# Reading a nanobody interface on Gp63, one mutation at a time

The target is Gp63 from Naesvirus, and the sequence used may be only one domain of it. The binder is a nanobody, a single antibody domain that reaches its target mainly through three loops, CDR1, CDR2 and CDR3. Every structure and every binding outcome here was computed by a model, not measured at the bench.

Target, Gp63: MSFAIQLIKARNARAWSAPELSRRAGVRHSLIYDFEADKRLPNLKTLLRLADALGVTLDWLCGRSSE

Starting nanobody: EVQLVESGGGQVETGGSLRLSCQASGSTFTIIAMAWFRQRPGKEREFVATIDNKNGETTYGSSVKGRFTISRDNAKSTVYLQMNSLKPEDTAVYYCYAALRFGKSWGQGTQVTVSS

Predicted complex (target, then binder):
């Protein structure tokens, strides 16, 4: 599963804007846009911050599990 | 290996409708989700809509929610984007996208032009 698609799904499930996710995860909003446009992948530190903020597992966010 | 071929693009007036189609071929059993992205003139590529292959769950970009509908015909390995209440701001090249178990595939894009 594409990281971009899972990130979009998780953010929308919380009804958060991209700037809101940026604030909650401590990740620049320009990176959020790049991730969701499938332009680049996060490094491990950034991935962990996103998963923690969104309340999802790494397996789900990285597309290894669709649940 | 999955190939995606888009169709249905064209020119339409403001307020009009278009339906885009994207047919997948090849190892279609590896597809986990299908999506549409678009690139507006002078802008970076942006997400439009996605549909999960497993449960049919859909997600939309905020600028198109309520106006666009993504759907899938599993028997034909085809995904659709019904675009209603079109605005000039919807003018873009629309790309079909398939998320695979490992990897991804992009279509070549289809032009949608919405005139005033």
């Amino acid at each position: 599963m594409s990281f971009a698609i899972q990130l979009i799904k998780a953010r929308n499930a919380r009804a958060w804007s991209a700037p809101e996710l940026s604030r909650r995860a401590g990740v620049r909003h320009s990176l959020i846009y790049d991730f969701e446009a499938d332009k680049r992948l996060p490094n491990l530190k950034t991935l962990l911050r996103l998963a923690d903020a969104l309340g999802v597992t790494l397996d789900w966010l990285c597309g290894r599990s669709s649940e | 290996e999955v190939q995606l071929v888009e169709s249905g693009g064209g020119q339409v007036e403001t307020g009009g409708s278009l339906r885009l189609s994207c047919q997948a071929s090849g190892s279609t059993f590896t597809i986990i989700a299908m999506a549409w992205f678009r690139q507006r003139p002078g802008k970076e590529r942006e997400f439009v809509a996605t549909i999960d292959n497993k449960n049919g769950e859909t997600t939309y970009g905020s600028s198109v929610k309520g106006r666009f509908t993504i759907s899938r015909d599993n028997a034909k390995s085809t995904v659709y984007l019904q675009m209603n209440s079109l605005k000039p701001e919807d003018t873009a090249v629309y790309y079909c996208y398939a998320a695979l178990r490992f990897g991804k595939s992009w279509g070549q894009g289809t032009q949608v032009t919405v005139s005033s």

Residues are numbered sequentially along each chain as shown, not by an antibody numbering scheme.

## How the starting design sits

The nanobody sat against two stretches of the target. One was the chain start and first helix, from M1 to N12. The other ran from S30 to D38, ending in a loop.

In CDR1, the binder's I32 and A33 rested against the target's M1. In CDR2, T50 touched the target's I5, D52 formed a salt bridge with K9, and T59 lay against N12. In CDR3, Y97 hydrogen-bonded to S2 and D38, L100 shared a backbone hydrogen bond with M1, and K104 formed a salt bridge with D38.

The framework contributed too. The binder's F37 and F47 covered the target's I5, A37 and I8, R45 hydrogen-bonded to the backbone of A37, and E44 paired with K39. The starting design was the first parent, and each variant was compared with the parent of its moment.

## CDR1 at the start of the target chain

The first mutation was I32E, in CDR1. Relative to the parent, I32E was predicted to bind much better. I32 had offered only nonpolar contact with the target's M1. E32 kept that contact and added a hydrogen bond from its side chain to M1's backbone. A likely reason is that a polar, charged side chain could use the exposed backbone there, which isoleucine could not. The predicted gain came despite losses nearby: F37 and T50 let go of I5, and R45 lost its hydrogen bond to A37. I32E became the new parent.

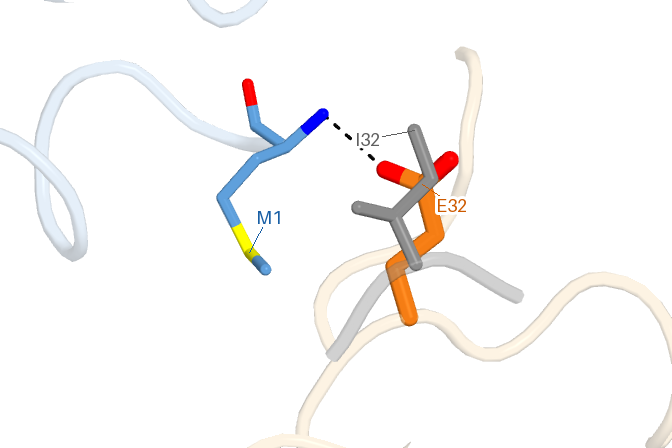
I32E beside the target's M1, with the old side chain in gray, the new one in orange and the target in blue. Each close-up shows one of several predicted models, with close polar atoms joined by dashes; a bond that most other predictions lack is treated as absent in the text.

The next mutation, E32W, replaced that glutamate with a large aromatic residue. Here E32W was predicted to lower binding. W32 lay against the target's M1 and reached S66, but its side chain no longer hydrogen-bonded to M1's backbone. More surface contact apparently did not make up for the lost polar interaction. Elsewhere, K104 lost a hydrogen bond to D38's backbone, while R45 and L100 gained backbone hydrogen bonds to the target, so the change was not purely local. The parent kept E32.

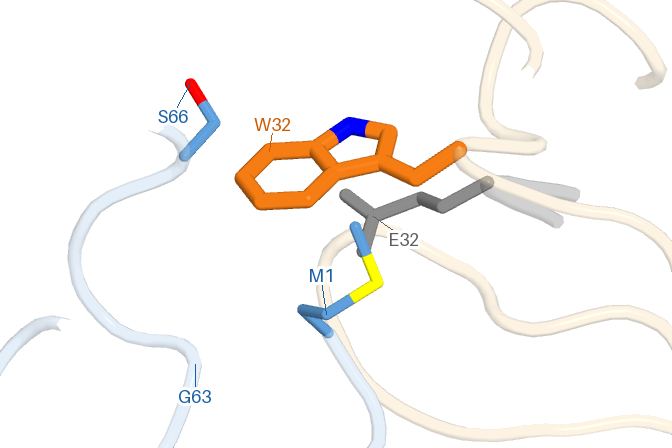
E32W, shown with the target's M1, G63 and S66.

## CDR2 over the target's K9

D52 sits in CDR2, where it formed a salt bridge with the target's K9. The mutation D52E lengthened the side chain and kept its negative charge. The D52E variant was predicted to bind the target about as well as the parent. E52 held the salt bridge and also touched M1, while E44, in the framework, lost its salt bridge with K39. Keeping the charge opposite K9 probably explains why little changed. The parent was retained.

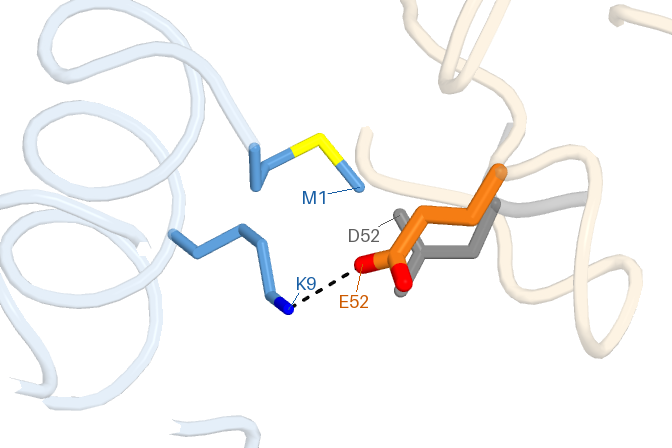
D52E, shown with the target's M1 and K9.

E57D, also in CDR2, was the opposite swap, shortening an acid by one carbon. For E57D, the predicted affinity change was parity. Neither E57 nor D57 made a steady contact with the target. With the charge unchanged and no contact to disturb, a neutral result is unsurprising. The parent stayed as it was.

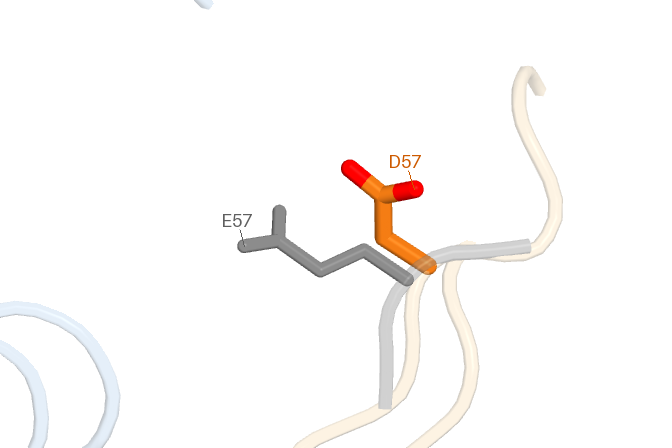
E57D, at a position with no target residue close enough to be drawn.

D52A returned to the residue opposite K9 and removed its charge altogether. The model's classification of D52A was strongly affinity-reducing. A52 made no steady contact with the target, so the salt bridge with K9 vanished and nothing replaced it. T50 regained contact with I5, but F37 lost its contact with E36. The plainest inference is that alanine was too small and too nonpolar to offer K9 anything in place of the acid. The mutation was not carried forward.

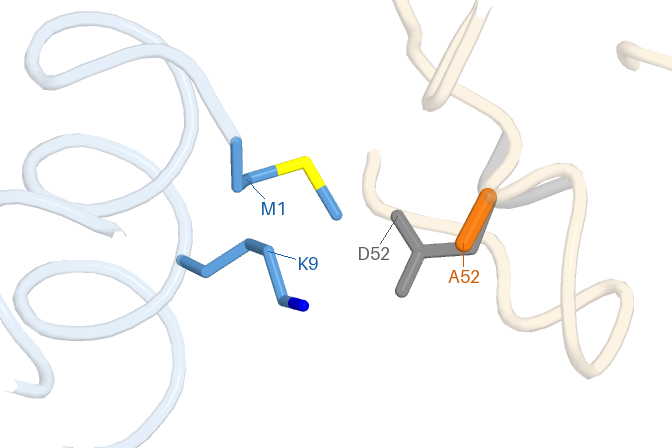
D52A, shown with the target's M1 and K9.

## CDR1 and CDR2 along the first helix

E32T put a small polar residue at the CDR1 position facing M1. The verdict on E32T was a predicted impaired binder. T32 still touched the target's M1 but did not hydrogen-bond to its backbone. Threonine is polar, yet it is shorter than glutamate and uncharged, which may be why it did not replace the interaction. R45 and T50 recovered contacts with A37 and I5, and these did not rescue the prediction. E32 remained in the parent.

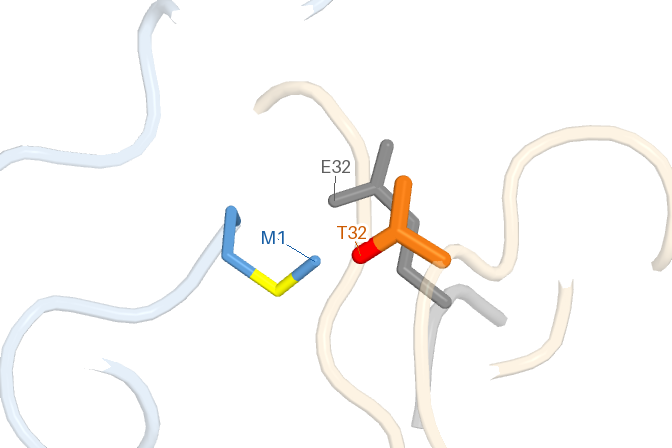
E32T, shown with the target's M1.

A35G, near the end of CDR1, removed a single methyl group. Relative to the parent, A35G was predicted to bind far less well. A35 had made only a marginal contact with the target's I5, and for G35 the model did not settle on a placement it could trust. Such a small lost contact does not explain so large a drop. Glycine is more flexible than alanine, so the loop itself may have been affected, but that is a guess. The parent was unchanged.

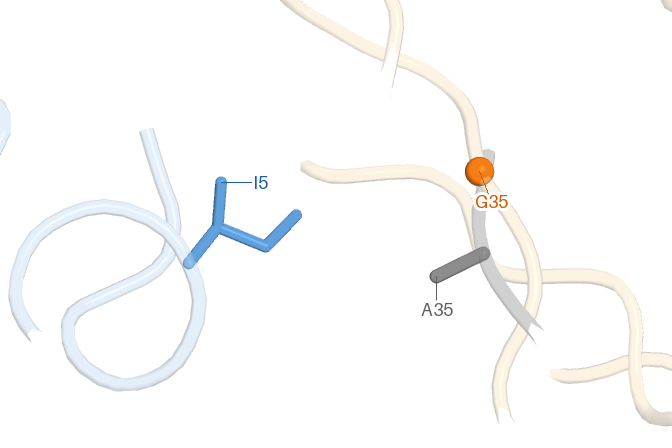
A35G, shown with the target's I5.

D52Y placed a bulky aromatic residue opposite K9. Here D52Y was predicted to lower binding. On paper Y52 was busy: it lay against the target's M1, I5 and K9, and its side chain hydrogen-bonded to I5's backbone. E57 even picked up a salt bridge with K9. Against that, D52's own salt bridge was gone, F37 lost E36, and K104 lost its hydrogen bond to D38's backbone. The contacts do not settle which change mattered most. D52 stayed.

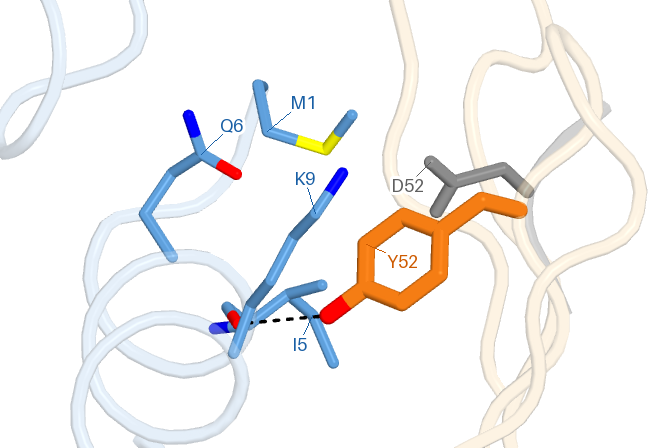
D52Y, shown with the target's M1, I5, Q6 and K9.

E32D kept the acid in CDR1 but shortened it. The E32D variant was predicted to bind the target about as well as the parent. D32 made the same kinds of contact as E32, touching M1 and hydrogen-bonding to its backbone. The shared acidic group probably accounts for the similarity. The parent kept glutamate.

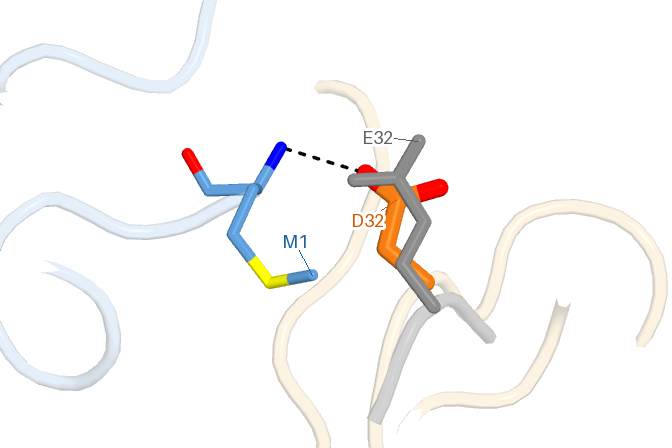
E32D, shown with the target's M1.

## CDR3 at D38 and CDR2 over the helix

K104G, in CDR3, removed a whole charged side chain. For K104G, the predicted affinity change was a gain. K104 had formed a salt bridge with the target's D38 and hydrogen-bonded to its backbone. G104 gave up both, but its own backbone hydrogen-bonded to D38. Having no side chain may have let the binder's backbone come into play. Y97 also gained contact with S2, and L100 a backbone hydrogen bond with it, so the benefit may not rest on position 104 alone. K104G joined I32E in the new parent.

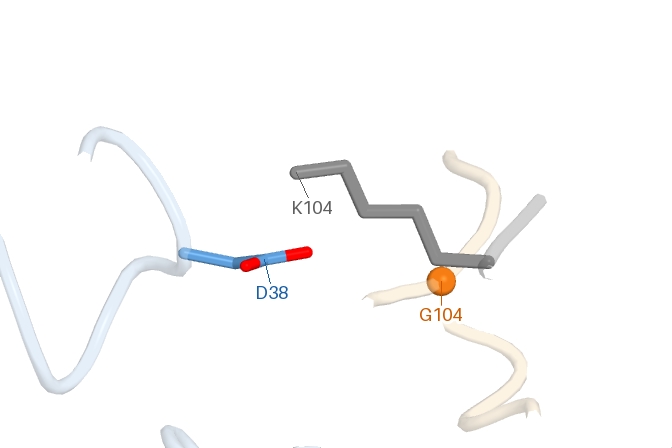
K104G, shown with the target's D38.

T50L, in CDR2, exchanged a small polar residue for a larger nonpolar one. The model's classification of T50L was affinity-enhancing. T50 had made only slight contact with the target's I5, whereas L50 lay across I5, I8 and K9. Leucine's greater nonpolar surface plausibly suits the two isoleucines. Nearby, A33 and A99 also came to rest on I5, and E46 on Y33. The costs were E44's salt bridge with K39 and Y97's contacts with S2. T50L was carried forward as well.

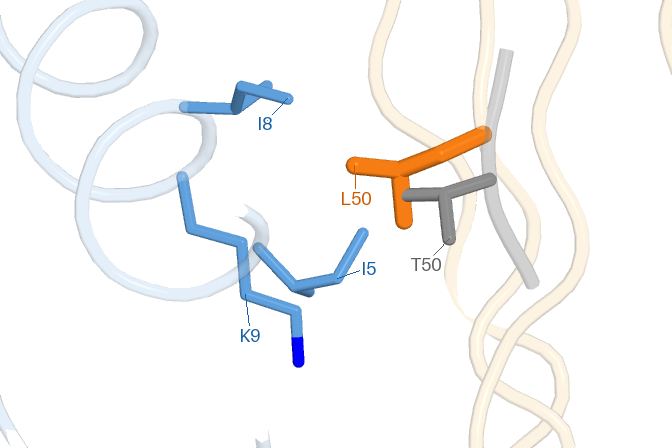
T50L, shown with the target's I5, I8 and K9.

T30S, in CDR1, trimmed a methyl group from a residue that made no steady contact with the target. The verdict on T30S was a predicted equivalent binder. S30 made no steady contact either, and the only shift was F47 reaching N12. A mild change away from the interface plausibly had little to act on. The parent was unchanged.

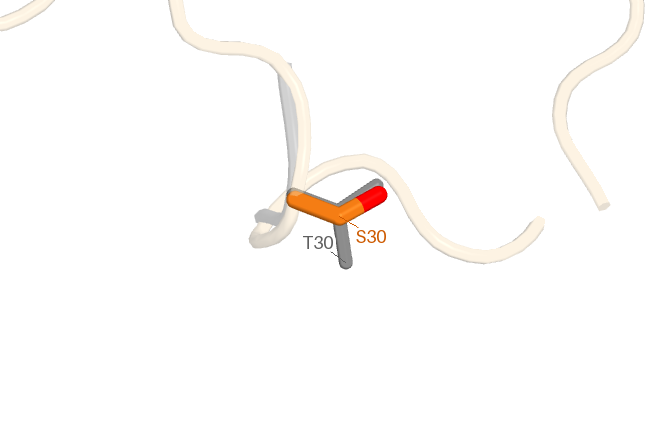
T30S, at a position with no target residue close enough to be drawn.

## The three loops around M1, K9 and D38

R101Y, in CDR3, replaced a positive charge with an aromatic ring. Relative to the parent, R101Y was predicted to be the weaker binder. R101 had only grazed the target's M1 and S2, and Y101 only grazed M1. A33 lost its contact with I5, while Y97 gained one there and R45 settled against A37. These mixed changes do not clearly explain the decline. R101 was kept.

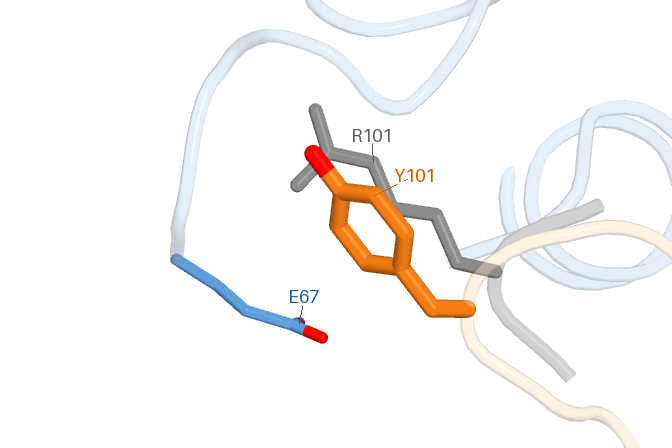
R101Y, shown with the target's E67.

D52L tested a nonpolar side chain opposite K9, now with L50 in the parent. Here D52L was predicted to keep binding steady. L52 lost the salt bridge with K9 but gained contact with M1, while L50 let go of K9. Nonpolar contact with M1 may have offset the missing charge pair. Because the parent had changed since D52A and D52Y, the comparison with them is not exact. D52 remained.

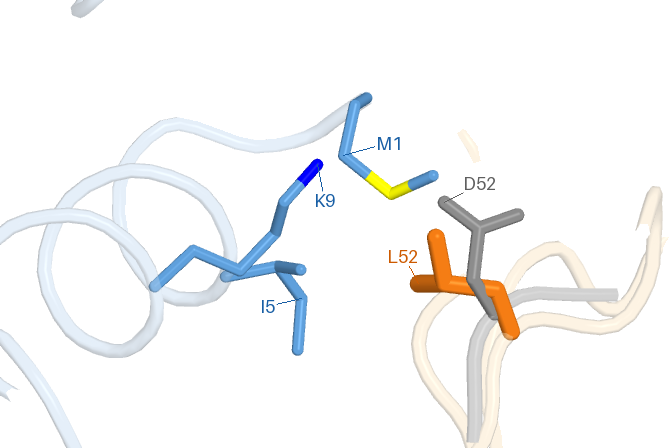
D52L, shown with the target's M1, I5 and K9.

G104I put a branched, nonpolar side chain where glycine had been. The G104I variant was predicted to bind the target less tightly than the parent. I104 touched the target's D38, but the backbone hydrogen bond to D38 was lost. A greasy side chain is a poor match for an acid, which may have contributed. A33 also lost I5, and L50 lost I8. Glycine stayed.

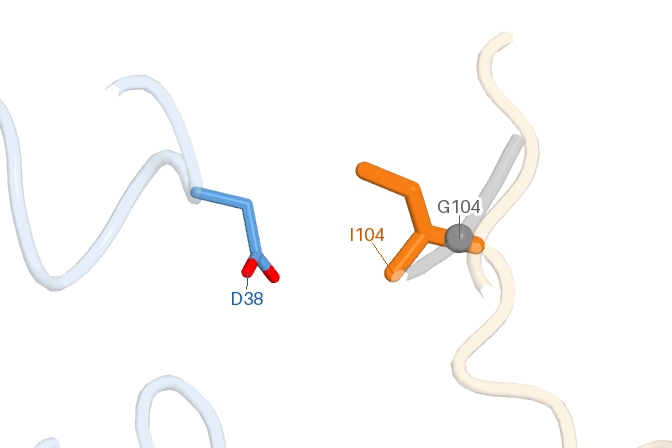
G104I, shown with the target's D38.

Y97H, in CDR3, swapped one aromatic, polar residue for another. For Y97H, the predicted affinity change was parity. Like Y97, H97 touched the target's D38 and hydrogen-bonded to it, which may be why the result held. G104 lost its backbone hydrogen bond to D38 and L50 its contact with K9, while E32 and R101 gained hydrogen bonds to the backbones of S2 and M1. The parent kept Y97.

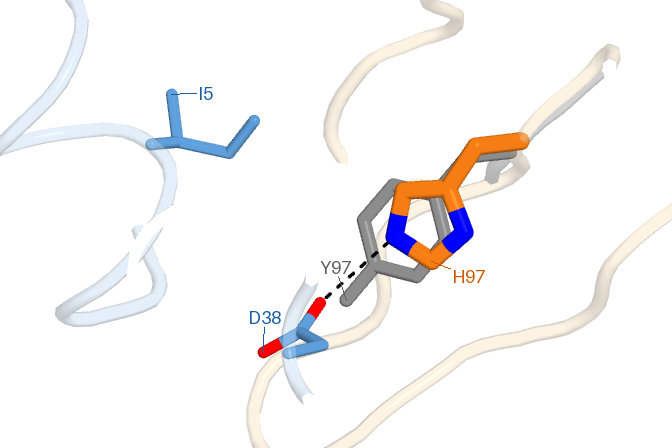
Y97H, shown with the target's I5 and D38.

## The final design

The overall best design carried I32E, K104G and T50L together, and was predicted to bind far better than the starting nanobody.

Final nanobody: EVQLVESGGGQVETGGSLRLSCQASGSTFTIEAMAWFRQRPGKEREFVALIDNKNGETTYGSSVKGRFTISRDNAKSTVYLQMNSLKPEDTAVYYCYAALRFGGSWGQGTQVTVSS

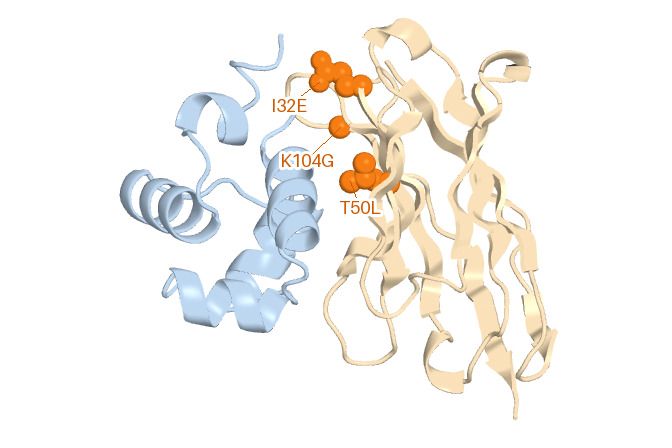
The whole final complex, with the target in pale blue, the binder in pale orange and the side chains that differ from the start as orange spheres.

## What this target wants from a binder

The predictions favor an acid at binder position 32, facing the target's M1. Glutamate and aspartate came out level, and both hydrogen-bonded to M1's backbone. Isoleucine, tryptophan and threonine lacked that bond and fared worse in the model.

At position 50, they favor a nonpolar side chain large enough to cover I5 and I8. Leucine was predicted to do better than threonine, though no other residue was tried.

Position 52 is less clear-cut. Aspartate and glutamate both paired with K9 and are the choices the predictions support best. Leucine held level without the salt bridge, so the charge may not be essential once L50 is present. Alanine and tyrosine are best avoided.

At position 104, facing D38, glycine is favored over both lysine and isoleucine. Its backbone hydrogen bond to D38 may help, but the Y97H variant lost that bond without a predicted penalty, so it cannot be the whole story. At position 97, tyrosine and histidine both served as polar aromatic partners for D38.

Finally, the predictions favor leaving A35 and R101 alone, even though neither made much contact with the target. Gentle swaps at positions 30 and 57, away from the interface, changed little.